Mutating a minibinder against the PCI domain of a fission yeast THP3 homolog

The starting design is a 70-residue minibinder with two helices, and the prediction cannot place it reliably on its target, the PCI domain of the THP3 homolog C2A9.11c from Schizosaccharomyces pombe. All structures and effects on binding here are computed, not measured.

Target sequence: DVGEYNQCQTQLFHLYSFGIPGNTKEFLAYRILYMLFTKNRSEMNSLLANLKEEDKTNAAVTHALEVRSAMATGDYYKFFHLYLVAPNMGGYLMDLFIERERVQAMIMMCKAYRPSLTMEFLANTLAFEEMEDCVNFFRSCNAVYDSKDPNRILMKESTDRFEKCMK

Starting binder sequence: MTREEEKQEKLDALQEQYDAIEALRAELKEMRKNAKSFKSKAEFRQAIIDWAERINAYLDAVEAVIERFS

Computed backbone of the complex, before any changes:
């Protein structure tokens, strides 16, 4: 009921007005990120249906919702930007599924770019902090390198390698 | 039960949730501080998962307090 819903909302505001800190919104953001990790669509849909407009004014909640939107639309450039600017402990939660998203992004990039991309471009795009981690990632997926330039990953030739890496 | 007794019980339950929030914050800070000292990436990953599940439990407890006193 809308009336009961509003009454619960009023009680929550009374909690905050009595000096109980309003940090539950930060934890709501973490719950959203964790549901993205576990791909728990039913609980996510329930959570989103119960969100209030005031919840959406919190920066951590807004960030988590933008992460969900970027993932849903395949906007990997936005996803990795959101990873780099994740507030508080959000980045540690996103670490749980960052490799899954990196592989997905590579599948999209292998279809969109020709003939190759540099390791430096890929490291920046996929939000690797260390080049060594980026190199290890591409080796672990058996990416195909340019025979004349070991700093370049061949896009068309690597498509099936990343598709196999999705497992 | 009197209105004053109900109000005090509600405030006590809310204070319990506040203390739980502060405990979860302290745990986050400790995990962040010790991230590099975990023996393996798998152990750190599991610690983050366990922590996230306790966030879920905390939020369920907050909803229960609200329902109990609404």
């Amino acid at each position: 009921d809308v009336g009961e819903y509003n009454q619960c909302q009023t009680q929550l505001f009374h909690l905050y007005s009595f000096g109980i800190p309003g940090n539950t919104k930060e934890f709501l953001a973490y719950r959203i990120l964790y549901m993205l990790f576990t791909k728990n669509r039913s609980e996510m849909n329930s959570l989103l249906a119960n969100l209030k407009e005031e919840d959406k004014t919190n920066a951590a909640v807004t960030h988590a919702l933008e992460v969900r939107s970027a993932m849903a639309t395949g906007d990997y450039y936005k996803f990795f930007h959101l990873y780099l600017v994740a507030p508080n402990m959000g980045g540690y939660l996103m670490d749980l599924f960052i490799e899954r998203e990196r592989v997905q992004a590579m599948i999209m990039m292998c279809k969109a770019y020709r003939p190759s991309l540099t390791m430096e471009f890929l490291a920046n795009t996929l939000a690797f902090e260390e080049m060594e981690d980026c190199v290890n990632f591409f080796r672990s997926c058996n990416a195909v390198y340019d025979s004349k330039d070991p700093n370049r990953i061949l896009m068309k030739e690597s498509t099936d390698r990343f598709e196999k890496c999705m497992k | 039960m009197t209105r004053e007794e109900e109000k005090q019980e509600k405030l006590d339950a809310l204070q319990e949730q506040y203390d739980a929030i502060e405990a979860l914050r302290a745990e986050l800070k400790e995990m962040r501080k010790n991230a590099k000292s975990f023996k393996s990436k798998a152990e750190f990953r599991q610690a983050i998962i366990d922590w996230a599940e306790r966030i879920n439990a905390y939020l369920d407890a907050v909803e229960a307090v609200i329902e109990r006193f609404s």

The first candidate changes R to K at position 25, in the binder's first helix, and A to V at position 52, in its second. Neither original residue has contacts that can be assigned. The pair scores below the start and is dropped. The placement remains uncertain, leaving no structural explanation.

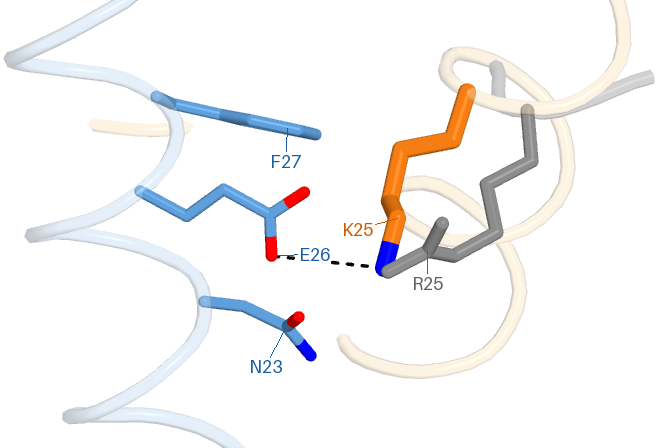
R to K at position 25 near target N23, E26 and F27, with the old binder overlaid on the new pose, the old side chain gray, the new one orange and target residues blue. These views use one predicted model apiece and draw its polar contacts as dashes; the description keeps to bonds found in a majority of the models.

Next come I to L at position 21 and R to K at position 32, both in the first helix of the unplaced starting design. Predicted binding is essentially unchanged. These conservative swaps still give no dependable pose, and neither is kept.

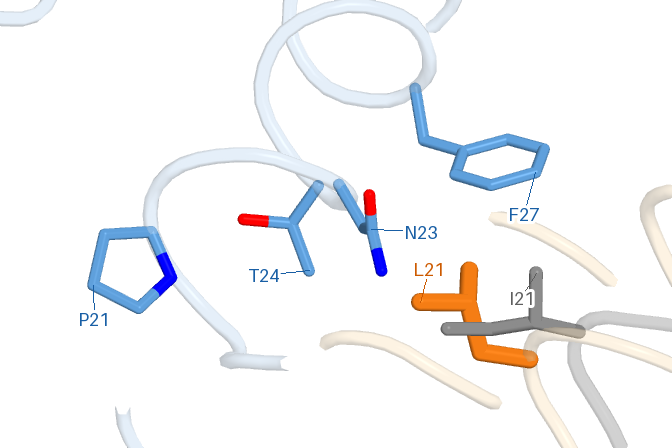
I to L at position 21, with target P21, N23, T24 and F27.

Another candidate combines L to I at position 28 with I to K at position 66, one in each helix, again with no earlier contacts to go on. It comes out slightly ahead and becomes the best design so far. The binder now has a defined pose, with its I28 against target M89 and its K66 making no lasting contact. Isoleucine suits a greasy methionine neighbor, but either mutation could account for the gain.

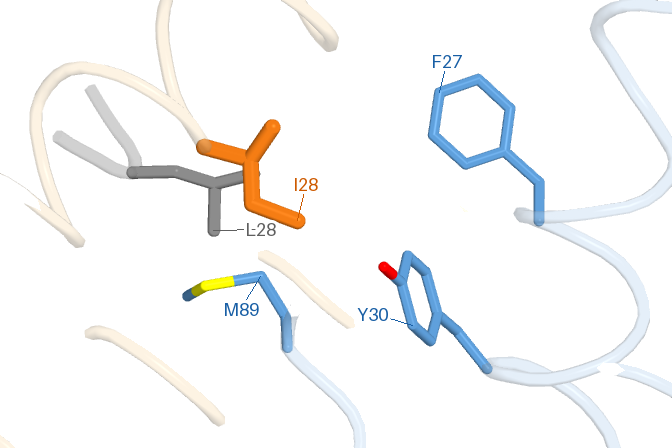
L to I at position 28, with target F27, Y30 and M89.

Changing I back to L at position 28 alters the side chain on target M89 while retaining binder K66. The two designs score about level, so I28 stays. Leucine also reaches M89, in a shifted pose, suggesting that either hydrophobic shape serves in this background.

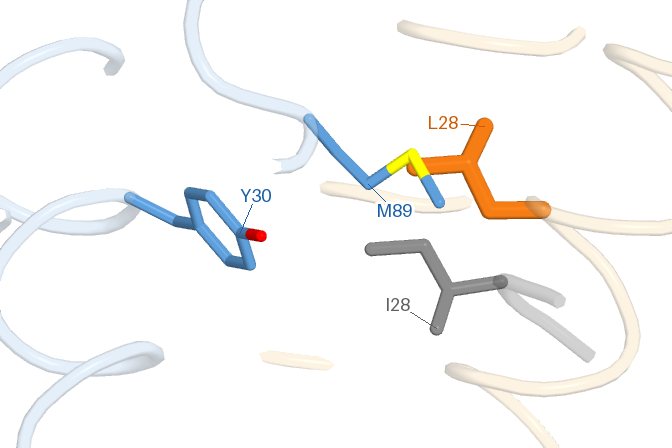
I to L at position 28, beside target Y30 and M89.

In the second helix, W to V at position 51 replaces a ring that rests on target Y30 and L93. Predicted binding is probably reduced, and tryptophan stays. With valine the binder can no longer be placed reliably, perhaps because so short a side chain cannot span this hydrophobic patch.

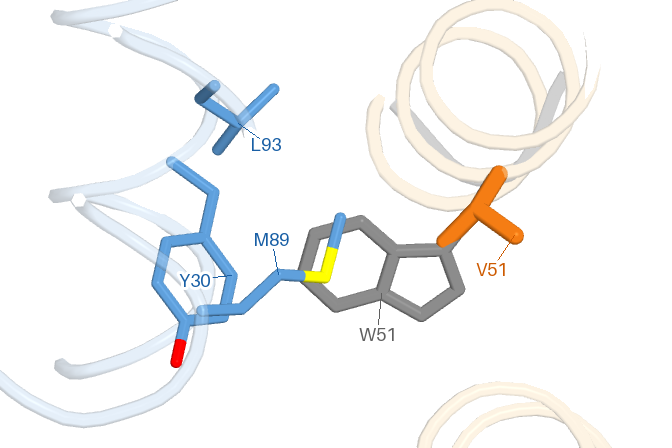
W to V at position 51, with target Y30, M89 and L93.

Near the start of the first helix, E to Y at position 4 replaces an acid lying close to the target's acidic D1 and E4. The mutation is predicted to boost binding and is carried forward. The new tyrosine leans on target Y5. Relief of charge repulsion and the added nonpolar contact may both contribute.

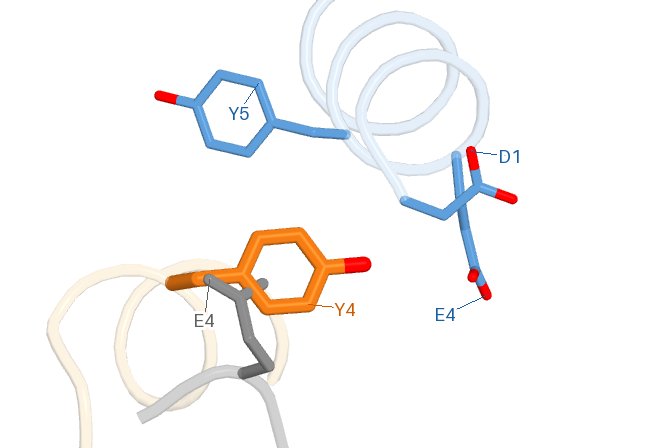
E to Y at binder position 4, with target D1, E4 and Y5.

Y to G at position 4 then removes the ring that meets target Y5. This candidate is probably a weaker binder in the prediction and is set aside. Glycine holds no stable contact, and as the pose moves, binder Y18 leaves target F18 and binder I55 leaves target F27. Lost bulk or glycine's poor helix propensity could be responsible.

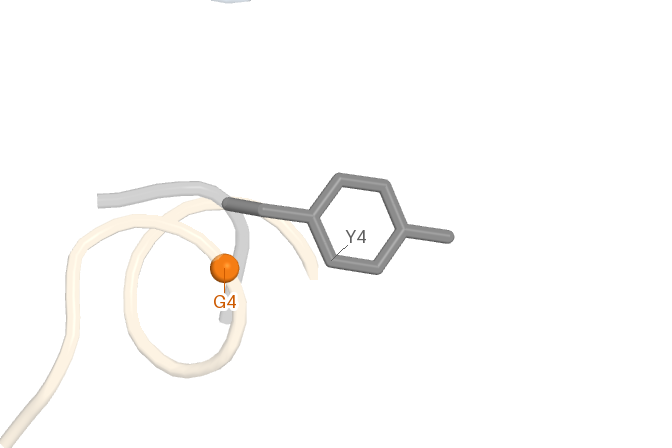
Y to G at position 4, with the old binder overlaid on the new pose and no target residue near enough to draw.

The next candidate pairs Y to R at position 4 with R to T at position 32, where the old residues touch target Y5 and M89, respectively. It scores below the best design so far. Binder R4 only grazes target E4, while binder T32 meets target Y92. A positive charge apparently finds no firm partner in the acidic patch, although either mutation may cause the loss.

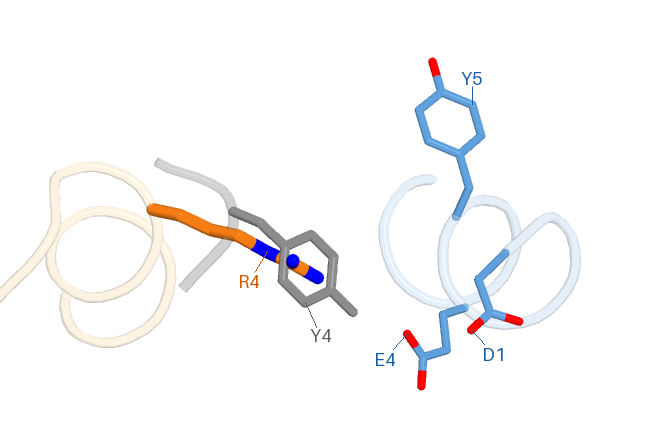
Y to R at binder position 4, with target D1, E4 and Y5.

Y to I at position 4 exchanges the ring on target Y5 for a branched aliphatic group. Predicted binding holds about steady, and tyrosine is retained. Isoleucine lies against target E4 and Y5, so a sizable uncharged residue seems sufficient, aromatic or not.

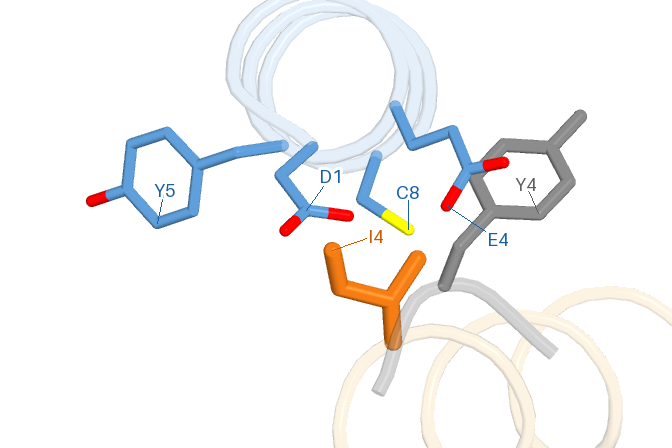
Y to I at position 4 near target D1, E4, Y5 and C8, with the old binder superposed on the new pose.

Y to W at position 4 comes together with I to N at position 28, replacing the residues on target Y5 and M89. The candidate scores about the same and is not adopted. In a shifted pose, binder W4 has no consistent partner and binder N28 hydrogen bonds to target E26. Removing the acid at position 4 may matter more than touching Y5, though these two mutations could also offset each other.

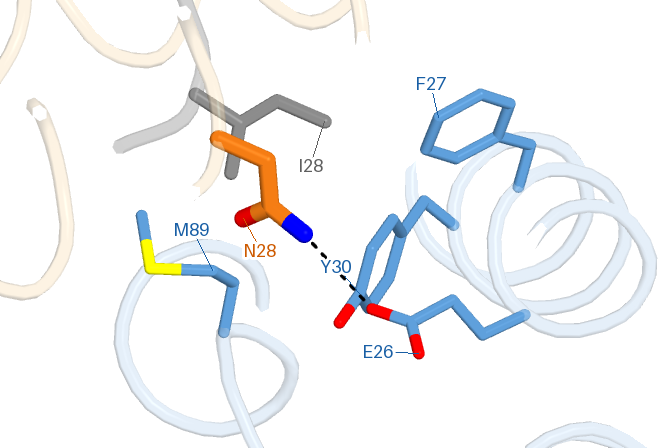
I to N at position 28, with target E26, F27, Y30 and M89.

In the second helix, D to W at position 60 replaces an aspartate that forms a salt bridge with target R31. The mutation is predicted to diminish binding sharply and is discarded. No reliable pose remains. The charge pair probably helps anchor the helix, though tryptophan's bulk may do harm of its own.

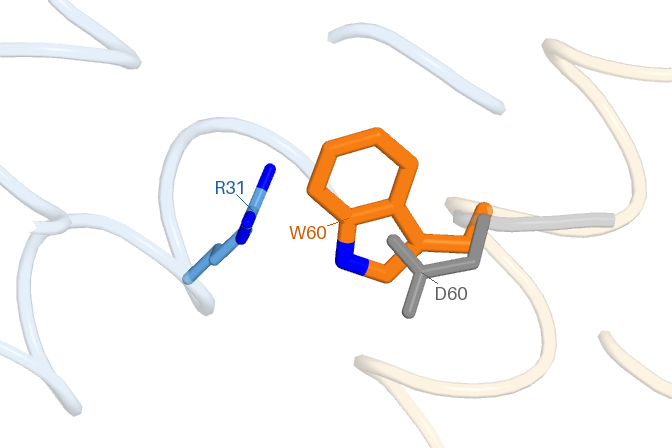
D to W at position 60, beside target R31.

R to K at position 32, now on its own, changes a side chain touching target M89. Predicted binding is about unchanged, so arginine remains. The pose shifts and lysine contacts target M89 and Y92, which suggests that either long, basic side chain can lie along this surface.

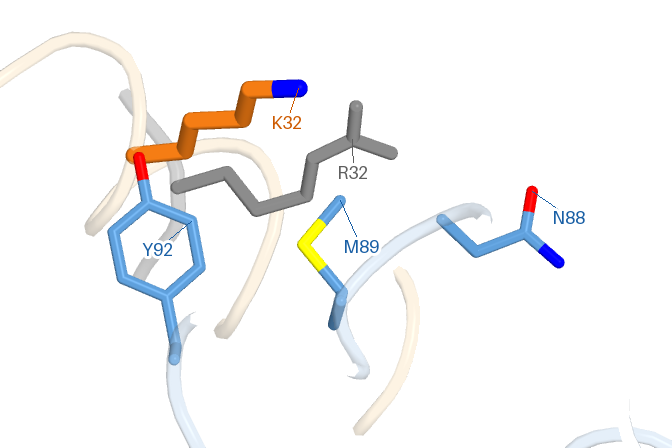
R to K at position 32, with target N88, M89 and Y92.

Two first-helix mutations follow, Q to F at position 15 and I to Y at position 21. The glutamine only brushes target L15, and the isoleucine sits on target T24. The pair comes out roughly even with the best design so far and is not kept. Binder F15 meets target Q11 and L15, while binder Y21 hydrogen bonds to target N23 and touches target F27. The pose also moves, and these added contacts bring no net predicted gain.

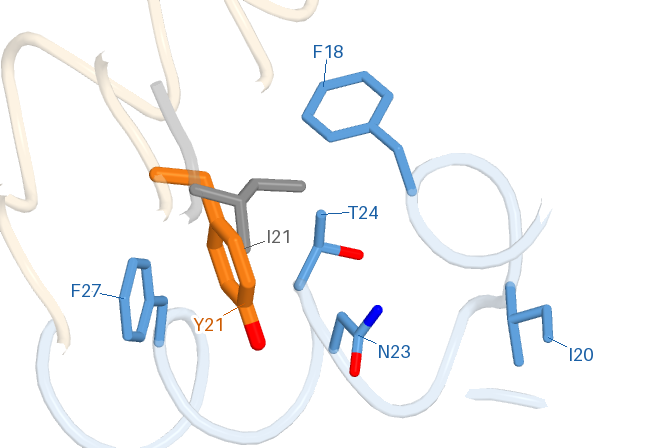
I to Y at position 21, with target F18, I20, N23, T24 and F27.

I to L at position 28 returns, changing the residue on target M89 with binder Y4 now present. It probably comes out behind in the prediction, and isoleucine stays. Leucine reaches target Y30 as well as M89, but binder W51 loses target L93 and binder N56 loses its hydrogen bond to target R31. Since the same swap is neutral in the earlier background, any preference for isoleucine seems to depend on context.

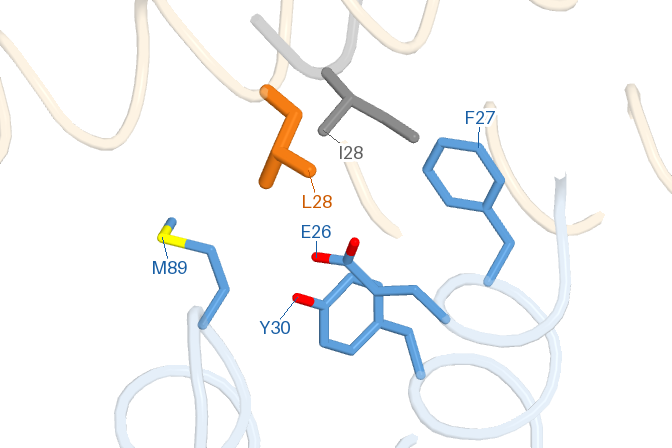
I to L at position 28, with target E26, F27, Y30 and M89.

Another candidate joins Y to I at position 4 with K to V at position 7. The tyrosine rests on target Y5, and the lysine makes only glancing contact with target Q9. Predicted binding is reduced, and both mutations are dropped. The pose becomes uncertain. Because isoleucine alone is tolerated, the valine or the combination is the likely cause, perhaps because two nearby beta-branched residues weaken the helix.

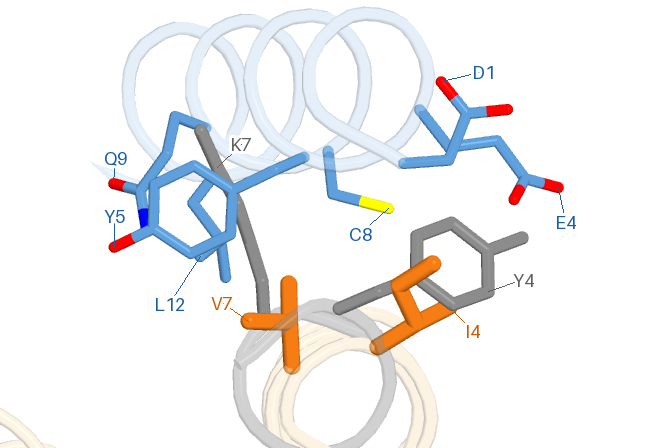
K to V at position 7 and Y to I at position 4 near target D1, E4, Y5, C8, Q9 and L12, with the old binder overlaid on the new pose.

L to K at position 14 puts a charge on a first-helix residue that just skims target L15. The candidate scores about level, and leucine stays. Lysine lies against target L15 and F18, where its hydrocarbon stem can plausibly stand in for leucine.

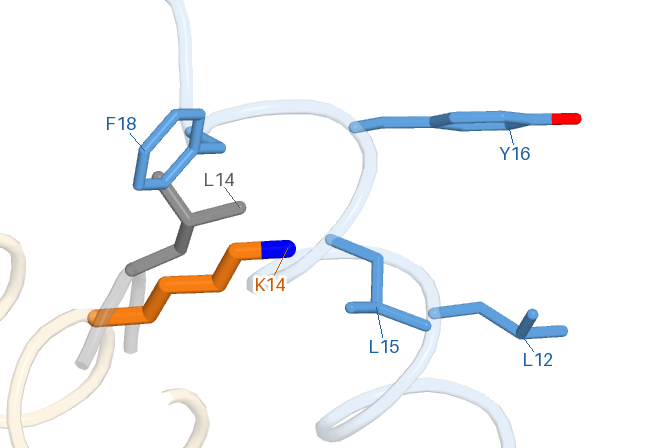
L to K at position 14, with target L12, L15, Y16 and F18.

W to F at position 51 shrinks the ring seated among target Y30, M89 and L93. This candidate is expected to be a much stronger binder and becomes the best design so far. Phenylalanine keeps the same partners, but the binder shifts, bringing its L14 and Q15 onto target P21 and moving its Y18 off target F18 and onto G22. Binder I49 also leaves target F37. Given the valine result, the site seems to need a substantial hydrophobic group, with the smaller ring letting the helices settle more favorably.

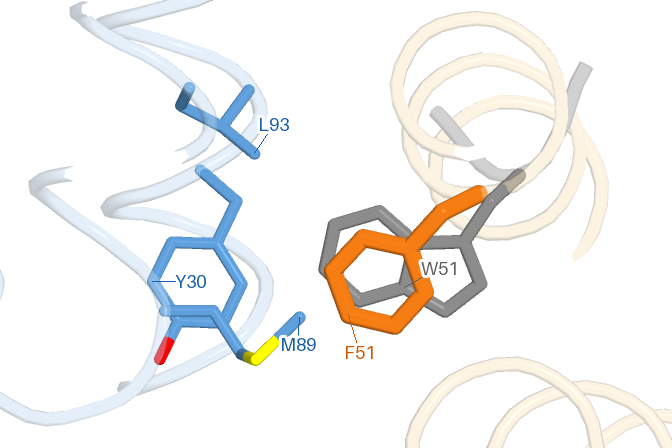
W to F at position 51, with target Y30, M89 and L93.

R to H at position 25 is then paired with V to S at position 65. The arginine forms a salt bridge with target E26 and lies on target M89, while the valine, in the second helix, has no regular target partner. The candidate falls far behind in the prediction and is discarded. Binder H25 touches target F27 instead, binder S65 remains without a partner, and binder L14, Q15 and Y18 all slip off target P21. Losing the salt bridge is a plausible cause, as histidine is shorter and mostly neutral, but an effect of serine on the binder's fold cannot be excluded.

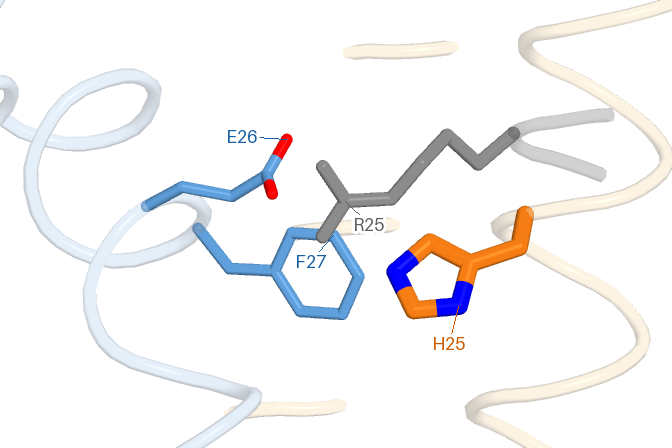
R to H at position 25 near target E26 and F27, with the old binder superposed on the new pose.

The best design overall carries E to Y at position 4, L to I at position 28, W to F at position 51 and I to K at position 66. It scores far above the start and has a confidently predicted interface.

Final binder sequence: MTRYEEKQEKLDALQEQYDAIEALRAEIKEMRKNAKSFKSKAEFRQAIIDFAERINAYLDAVEAVKERFS

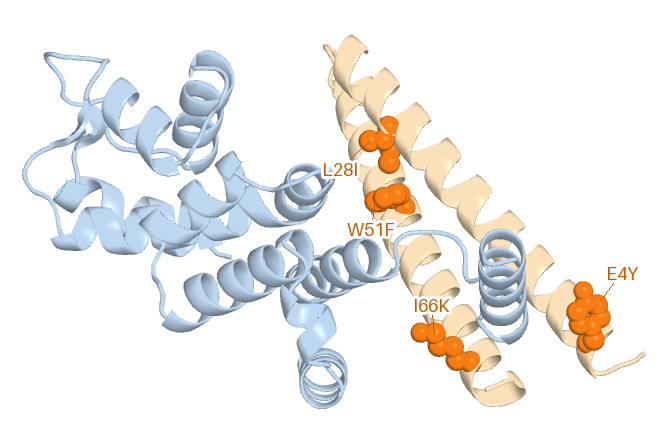
The final complex, with the target pale blue, the binder pale orange and side chains that differ from the start as orange spheres.

For this target, the predictions favor a hydrophobic center flanked by charge pairs. At binder position 51, facing target Y30, M89 and L93, phenylalanine is strongly preferred to tryptophan, and valine is probably too small. Around it, nonpolar binder I28 and I48 cover target M89, Y92, L93 and L96, while binder Y18, I21, I55, Y58 and L59 gather around target F27. Binder L14, Q15 and Y18 rest on the target loop at P21. Many of these roles are inferred from the modelled structure alone.

At the flanks, the predictions favor aspartate at binder position 60 for target R31, which also hydrogen bonds to binder N56, and probably arginine at binder position 25 for target E26. Binder position 4 fares best when large and uncharged, although it lies outside the final interface. The changes to avoid are those that break either salt bridge or trim position 51 to a small side chain and, less certainly, charge or glycine at position 4 and valine at position 7.